The surface to be covered is a long helical face of ComG operon protein 5 from Planococcus, together with a neighboring patch of strands and loops. Methionines, phenylalanines and other greasy side chains run along it, interspersed with charged ones. The binder is a 93-residue miniprotein that lays two helices against this face.

Target sequence: MLSLSMFFIVFGTLLPTFQYTQQAMHLKKEKMVAFETMHEGAKQIASGTVSGQRTVDGTLYRWEFSGDLCVSYENYRGEHETVCLN

Starting binder: KILIILIIIFIILLIIIQQDFEDFDRIQEKLERETKNPNNNGEGGRIERMYKIARKISEEQRREFRKLEKIEENAIIIQIIFFIINFIIPIDP

In silico complex, binder last:
């Protein structure tokens, strides 16, 4: 009885922590791809292109240069994210 | 005794995971801070500077993300081992 209770406590805390870690990894991956999209856009600015988009793993990343180079996307939670270089 | 050991290992795994996430965030803050450092390269070099910074951020984040992937893979393996041990331990006194 006591061992079973400790077993539930361990799994009850381990599983939510693992889910949190997986969600955090997904957010970090999306942000990483956003900066890769920014790098791609920076390459194209020299060619005269001022905007573009890229789809990675079902997420659309749009970059735009209008004085600042910005990349916008919707994260997997549905939140709008924007990262910019000044 | 056995339950105490499992709890200690679980706490250690949580600490390791949290430390790795903090390291990733710290590196990202450092790289973003570099975007605000004014260089006297002139206005004509701004596009070149943006390219260099974007490349640096992309390369550093890819390297750090691969470290996080390895740690998560190891954590999954350790968690599977815990599940197996927990099934064996309750069956065998």
């Amino acid at each position: 009885m006591l061992s079973l209770s400790m077993f539930f406590i361990v799994f009850g805390t381990l599983l939510p922590t693992f889910q949190y870690t997986q969600q955090a990894m997904h957010l970090k991956k999306e942000k990483m791809v956003a900066f890769e999209t920014m790098h791609e856009g920076a390459k194209q600015i020299a060619s005269g292109t001022v905007s573009g988009q890229r789809t990675v793993d079902g997420t659309l990343y749009r970059w735009e240069f209008s004085g600042d180079l910005c990349v916008s996307y919707e994260n997997y939670r549905g939140e709008h994210e924007t990262v910019c270089l000044n | 005794k056995i339950l105490i050991i499992l709890i200690i290992i679980f706490i250690i795994l949580l600490i390791i995971i949290q430390q790795d996430f903090e390291d990733f965030d710290r590196i990202q803050e450092k790289l973003e801070r570099e975007t605000k450092n004014p260089n006297n390269n002139g206005e004509g070099g701004r596009i070149e500077r943006m390219y260099k910074i974007a490349r640096k951020i992309s390369e550093e984040q890819r390297r750090e993300f691969r470290k996080l992937e390895k740690i998560e893979e190891n954590a999954i393996i350790i968690q599977i081992i815990f599940f197996i041990i927990n099934f064996i331990i309750p069956i065998d006194p």

Nothing here has been measured: every structure and every effect on binding is a model's prediction. Mutations always belong to the binder, and each set is added to the working design, the best one so far.

## Design 1: Q18L, A54V

This design scores about level with the start, which remains the working design. Binder Q18 only grazes target Y20, and leucine finds no lasting partner. In the second helix, V54 keeps alanine's contacts with target M38 and H39 and reaches target L85, while binder I53 loses L85. There seems to be room for valine, with no net benefit.

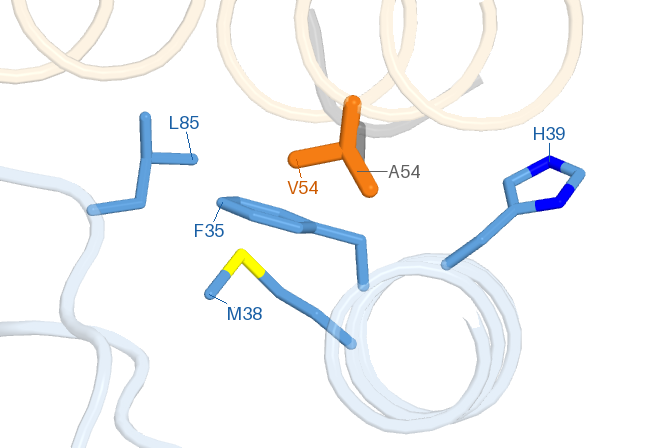
A54V beside target F35, M38, H39 and L85, with the old side chain in gray, the new one in orange and target residues in blue. The close-ups each come from a single predicted structure, whose polar contacts are dashed; some don't hold up in repeat predictions, and the text doesn't count them.

## Design 2: E32Q, R46V, I47M

Predicted binding is weaker, and the complex has no reliable structure. Binder E32 forms a salt bridge with target K31, while binder R46 pairs with target D68 and hydrogen-bonds to the G67 backbone. Glutamine and valine cannot replace those charges, a plausible cause, though the swap of I47, which rests on target I45, may contribute.

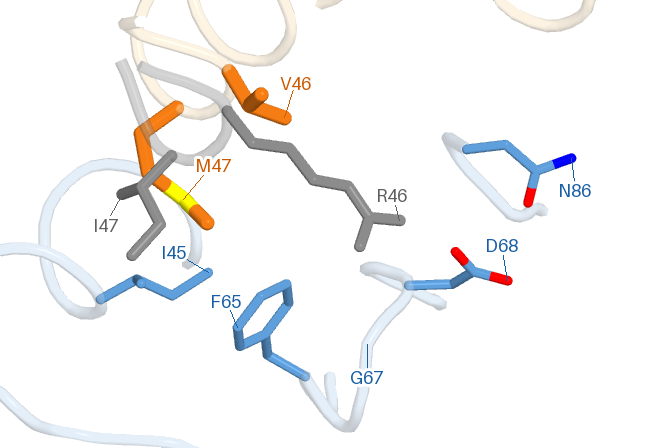
R46V and I47M near target I45, G67, D68 and N86.

## Design 3: I17V, F21K, R49L, Y51F

These mutations score below the start and leave the binder's placement uncertain. Binder I17 and R49 hardly reach the target, and Y51F keeps a ring for target H39, A42 and K43. The likeliest culprit is F21K, which replaces a ring lying across target T21, A24, M25 and K28 with a positive charge beside that lysine.

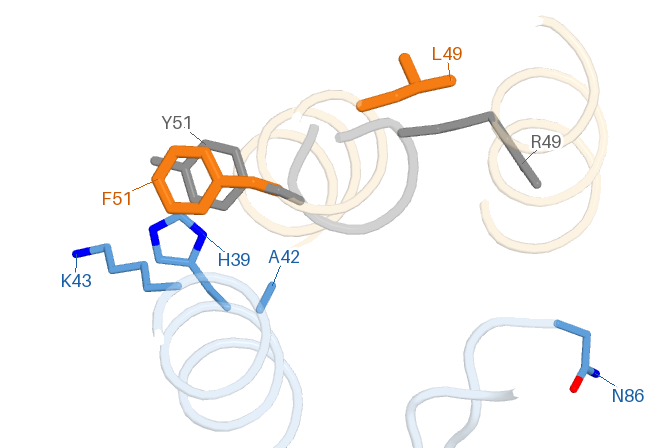
Y51F and R49L with target H39, A42, K43 and N86.

## Design 4: L3I, F24R, F65V, F83Y

The variant is predicted to bind more weakly, with no dependable pose. Binder L3 and F83, against target M6 and F11, change modestly. F24R, however, brings a like charge to target K28, and F65V shrinks the ring covering target M25, K29 and M32. Either could be costly.

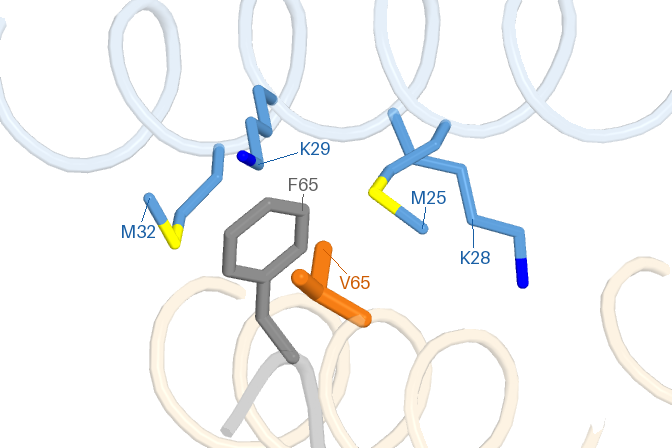
F65V facing target M25, K28, K29 and M32.

## Design 5: Y51L, I53T, Q79A, P90L

Predicted binding is stronger, and this becomes the working design. Binder L51 keeps target A42 and K43 but lets go of H39, and T53 still touches target L85. A79 gives up target L14, while position 90 has no steady partner before or after.

The new contacts appear elsewhere: binder T35 meets target F35 and hydrogen-bonds to the backbone of target C84 and N86. Smaller side chains may let the binder settle differently, but no single mutation can take the credit.

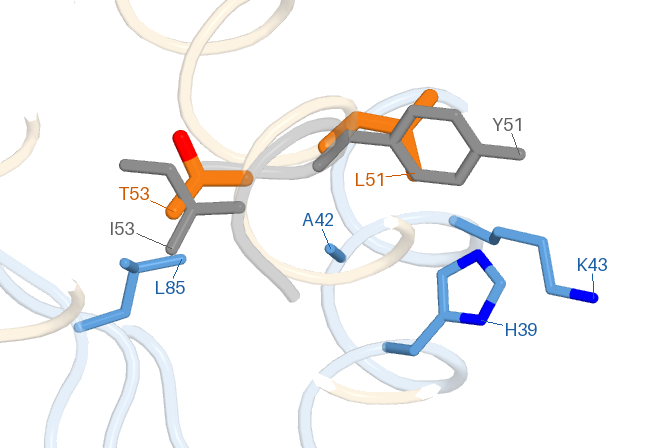
Y51L and I53T alongside target H39, A42, K43 and L85.

## Design 6: A54L, R55N, Q61E, L90I

Together these are predicted to destabilize the complex, and no trustworthy arrangement emerges. Binder A54 and R55 both rest on target H39, where leucine may be too bulky and asparagine too short. Q61E also puts a charge against the ring of target F35. Position 90 has no regular contact to lose.

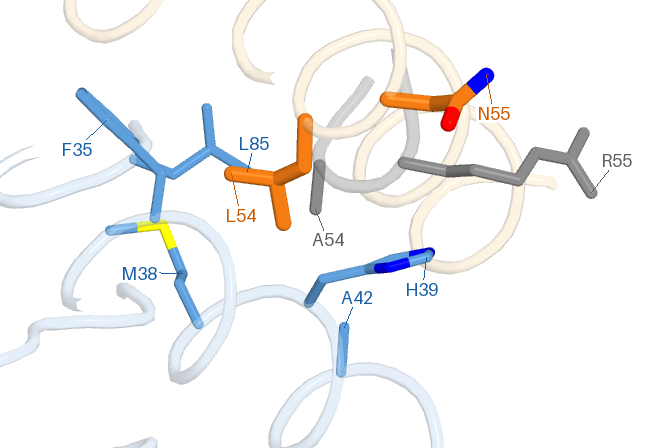
A54L and R55N near target M38, H39 and A42.

## Design 7: F10H, I17F

Predicted binding is essentially unchanged, so Design 5 stays. Binder H10 retains phenylalanine's contact with target L14 and adds a hydrogen bond to T13. Binder F17 lies against target T17, where isoleucine only brushed T21. Extra contacts evidently need not mean a better design.

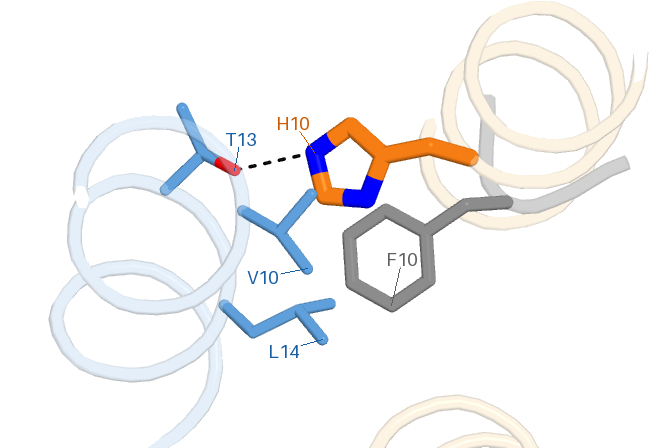
F10H next to target V10, T13 and L14.

## Design 8: I17F, I47E, E59R

This set scores about even with the working design and is not kept. Binder F17 now sits on target T21, which binder E72 loses. E47 leans on target I45 as isoleucine did, presumably through the carbon portion of its side chain. The charge reversal at 59 has no steady target partner.

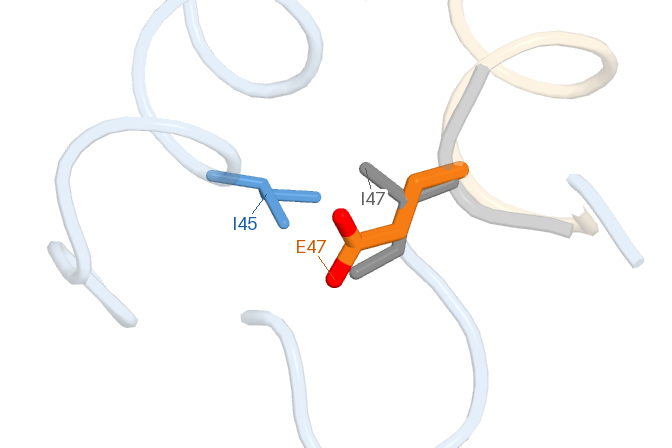
I47E against target I45.

## Design 9: Q61A, F65Q

The pair scores below the working design. Binder F65 spans target M25, K28, K29 and M32, offering a flat surface to the methionines and the lysines' carbon chains. Glutamine keeps only M32. A61 still touches target F35 and picks up M32, so the lost ring is the more likely problem, although binder T35 also drops its bond to target C84.

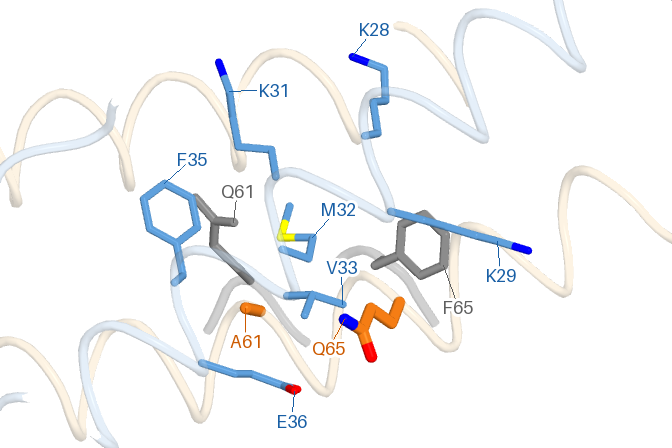
F65Q and Q61A with target K28, K29, M32 and F35.

## Design 10: F24Q, E32F, R55L, Q61V

Binding is predicted to weaken. Binder F24 lies along target K28, which glutamine scarcely reaches, and binder F21 loses K28 too. F32 gives up glutamate's salt bridge with target K31 and its contact with F35, finding nothing in return. L55 holds target H39 and V61 touches target M32 and F35, so the damage probably lies in the first helix.

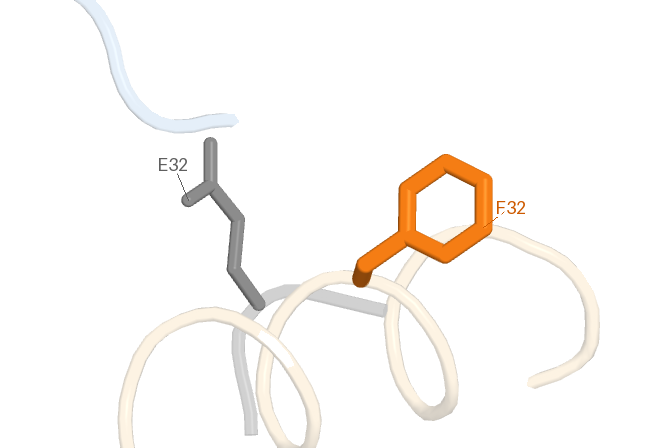
E32F, with the old binder laid onto the new pose and no target residue close enough to draw.

## Design 11: L51E, F65L

This design is predicted to bind more weakly. Binder E51 keeps target A42 and K43 and adds H39, including a backbone hydrogen bond, but forms no salt bridge with K43. L65 covers target K28, K29 and M32 yet misses M25, suggesting that being greasy is not enough without phenylalanine's reach. Binder T35 also loses the contacts it gained in Design 5.

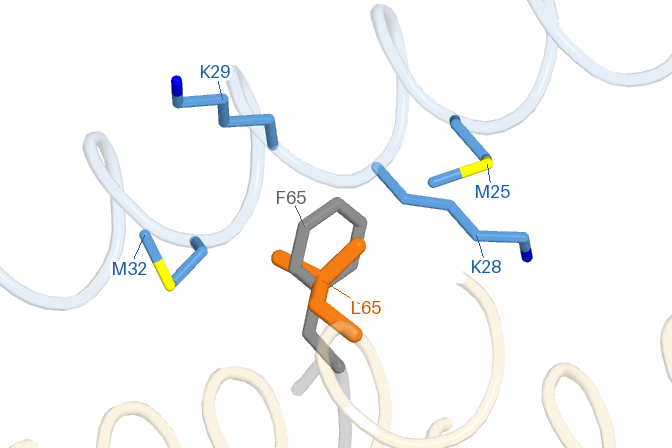
F65L opposite target M25, K28, K29 and M32.

## Design 12: K1S, Q28P, E72N

Predicted binding is far stronger, making this the new working design. In the first helix, position 28 moves from target K31 to F35, where proline's nonpolar ring suits the aromatic surface. In the second, N72 keeps glutamate's hydrogen bond to target Q22 without the charge and releases T21. Binder I17 and Q18 now engage that threonine, and binder F10 gains target F18. Position 1 stays free of lasting contact.

Proline often bends a helix and may reseat this one, but its effect is not isolated. Notably, the gain comes despite binder E32 losing its salt bridge with target K31.

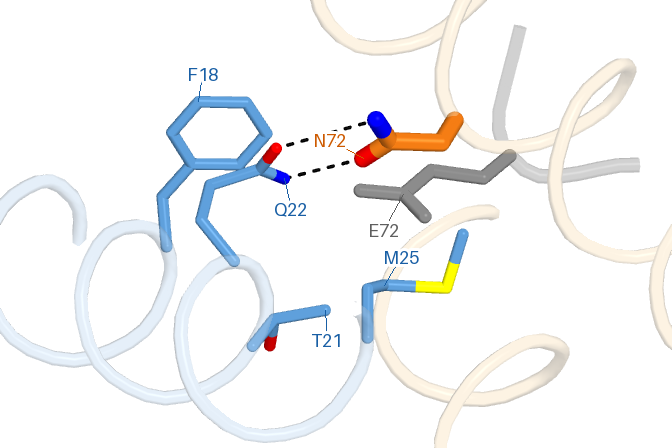
E72N among target F18, T21, Q22 and M25.

## Design 13: I47R, A54K, L68H

The result scores far below the working design, with no credible pose. Binder I47 rests on target I45, A54 on target M38 and H39, and L68 on target M25. All three become charged or polar. Since position 47 accepted glutamate earlier, the long lysine in alanine's small space is a stronger suspect.

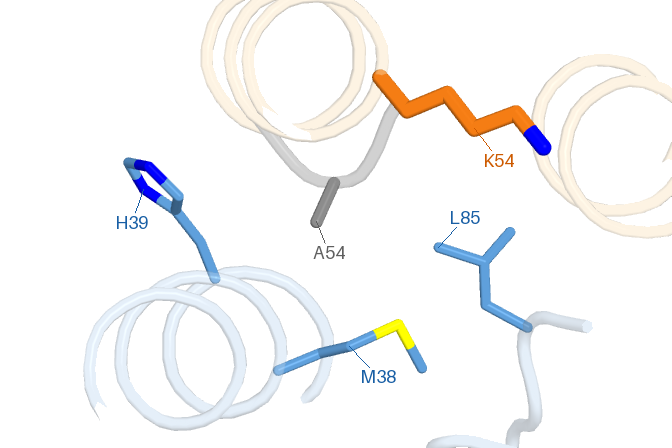
A54K by target M38, H39 and L85, with the variant laid onto the earlier design's pose.

## Design 14: L14H, D25E, T53W, R55N

These are predicted to destabilize the complex greatly, leaving its geometry unresolved. L14H makes binder contact with target F18 more polar, and D25E lengthens the salt-bridge partner of target K28. Tryptophan may crowd target L85, while R55N again shortens a side chain resting on target H39. Their shares cannot be separated.

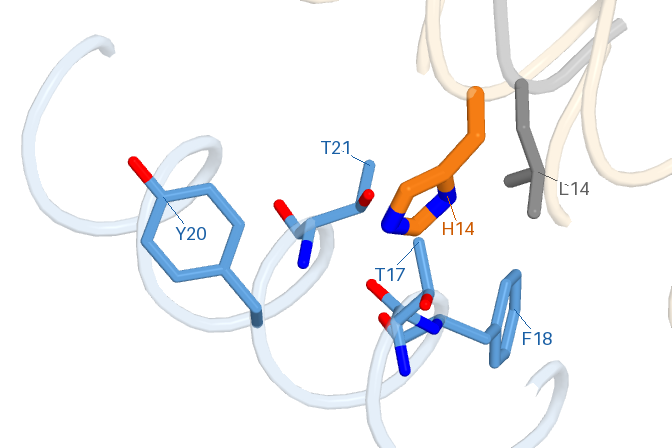
L14H near target T17, F18, Y20 and T21, with the variant laid onto the earlier design's pose.

## Design 15: E32I, Q61L

The pair is predicted to bind more tightly and is carried forward. Since Design 12, binder E32 has faced target L85 and hydrogen-bonded to the N86 backbone. Isoleucine gives up that bond but keeps L85. Binder L61 covers target M32 and F35 as glutamine did, and binder R62 gains M32. Both mutations match nonpolar side chains to nonpolar partners, probably sparing the cost of stripping water from polar groups.

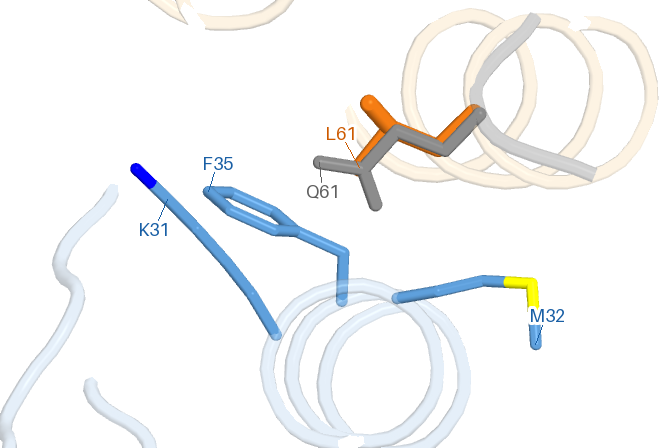
Q61L beside target K31, M32 and F35.

## Design 16: F24W, P28D, I32V, L68I

Predicted binding is much weaker. Binder W24 keeps target K28 but loses M32, and the shorter V32 no longer holds target L85. D28 trades proline's contact with target F35 for a salt bridge to K31, while I68 stays on target M25. The new ion pair apparently cannot make up for the lost hydrophobic packing.

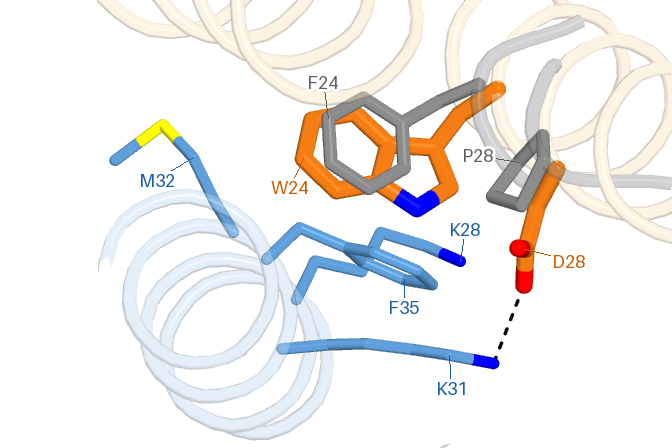
F24W and P28D with target K28, K31, M32 and F35.

## Design 17: L14S, F24E, A54N, E69V

This design scores far below the working design and yields no convincing complex. Binder L14 and E69 only skim the target. More likely to matter, F24E removes the ring from target K28 and M32, and A54N pushes a larger, polar group toward target M38 and H39.

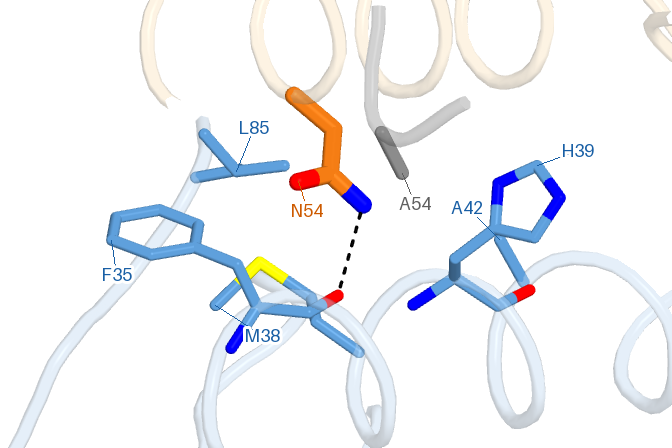
A54N near target F35, M38, H39 and L85.

## What this target wants

Design 15 is the best overall. It scores far above the start, with a confidently modelled interface, and carries K1S, Q28P, E32I, Y51L, I53T, Q61L, E72N, Q79A and P90L.

Final binder: SILIILIIIFIILLIIIQQDFEDFDRIPEKLIRETKNPNNNGEGGRIERMLKTARKISEELRREFRKLEKINENAIIIAIIFFIINFIILIDP

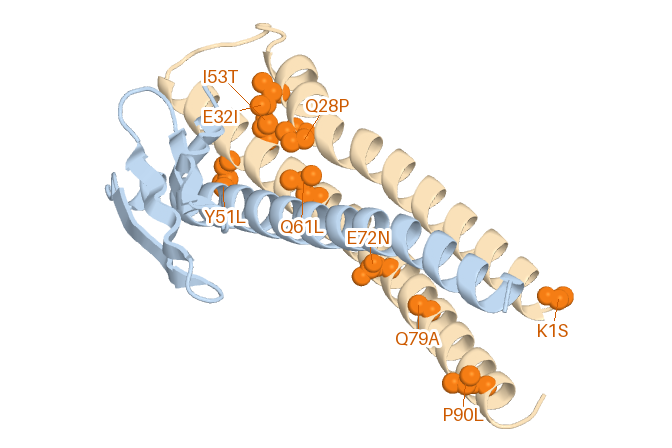
The whole final complex, with the target in pale blue, the binder in pale orange and side chains that differ from the start as orange spheres.

The predictions favor phenylalanine at binder positions 21, 24 and 65, covering the target stretch from T21 to M32. Every design replacing one of them scores lower, though always with other mutations present. Next come fitted nonpolar side chains: binder P28 and L61 on target F35, I32 on target L85, and L51 on target A42 and K43. Binder 54, against target M38 and H39, appears to need something small, with valine tolerated.

The favored polar contacts pair binder D25 with target K28, R46 with target D68, R62 with target E36, and Q18 and N72 with target T21 and Q22. A salt bridge to target K31 looks dispensable. The predictions argue against shrinking the phenylalanines or making them polar, putting long or polar side chains at 54, and trading hydrophobic coverage for an extra ion pair.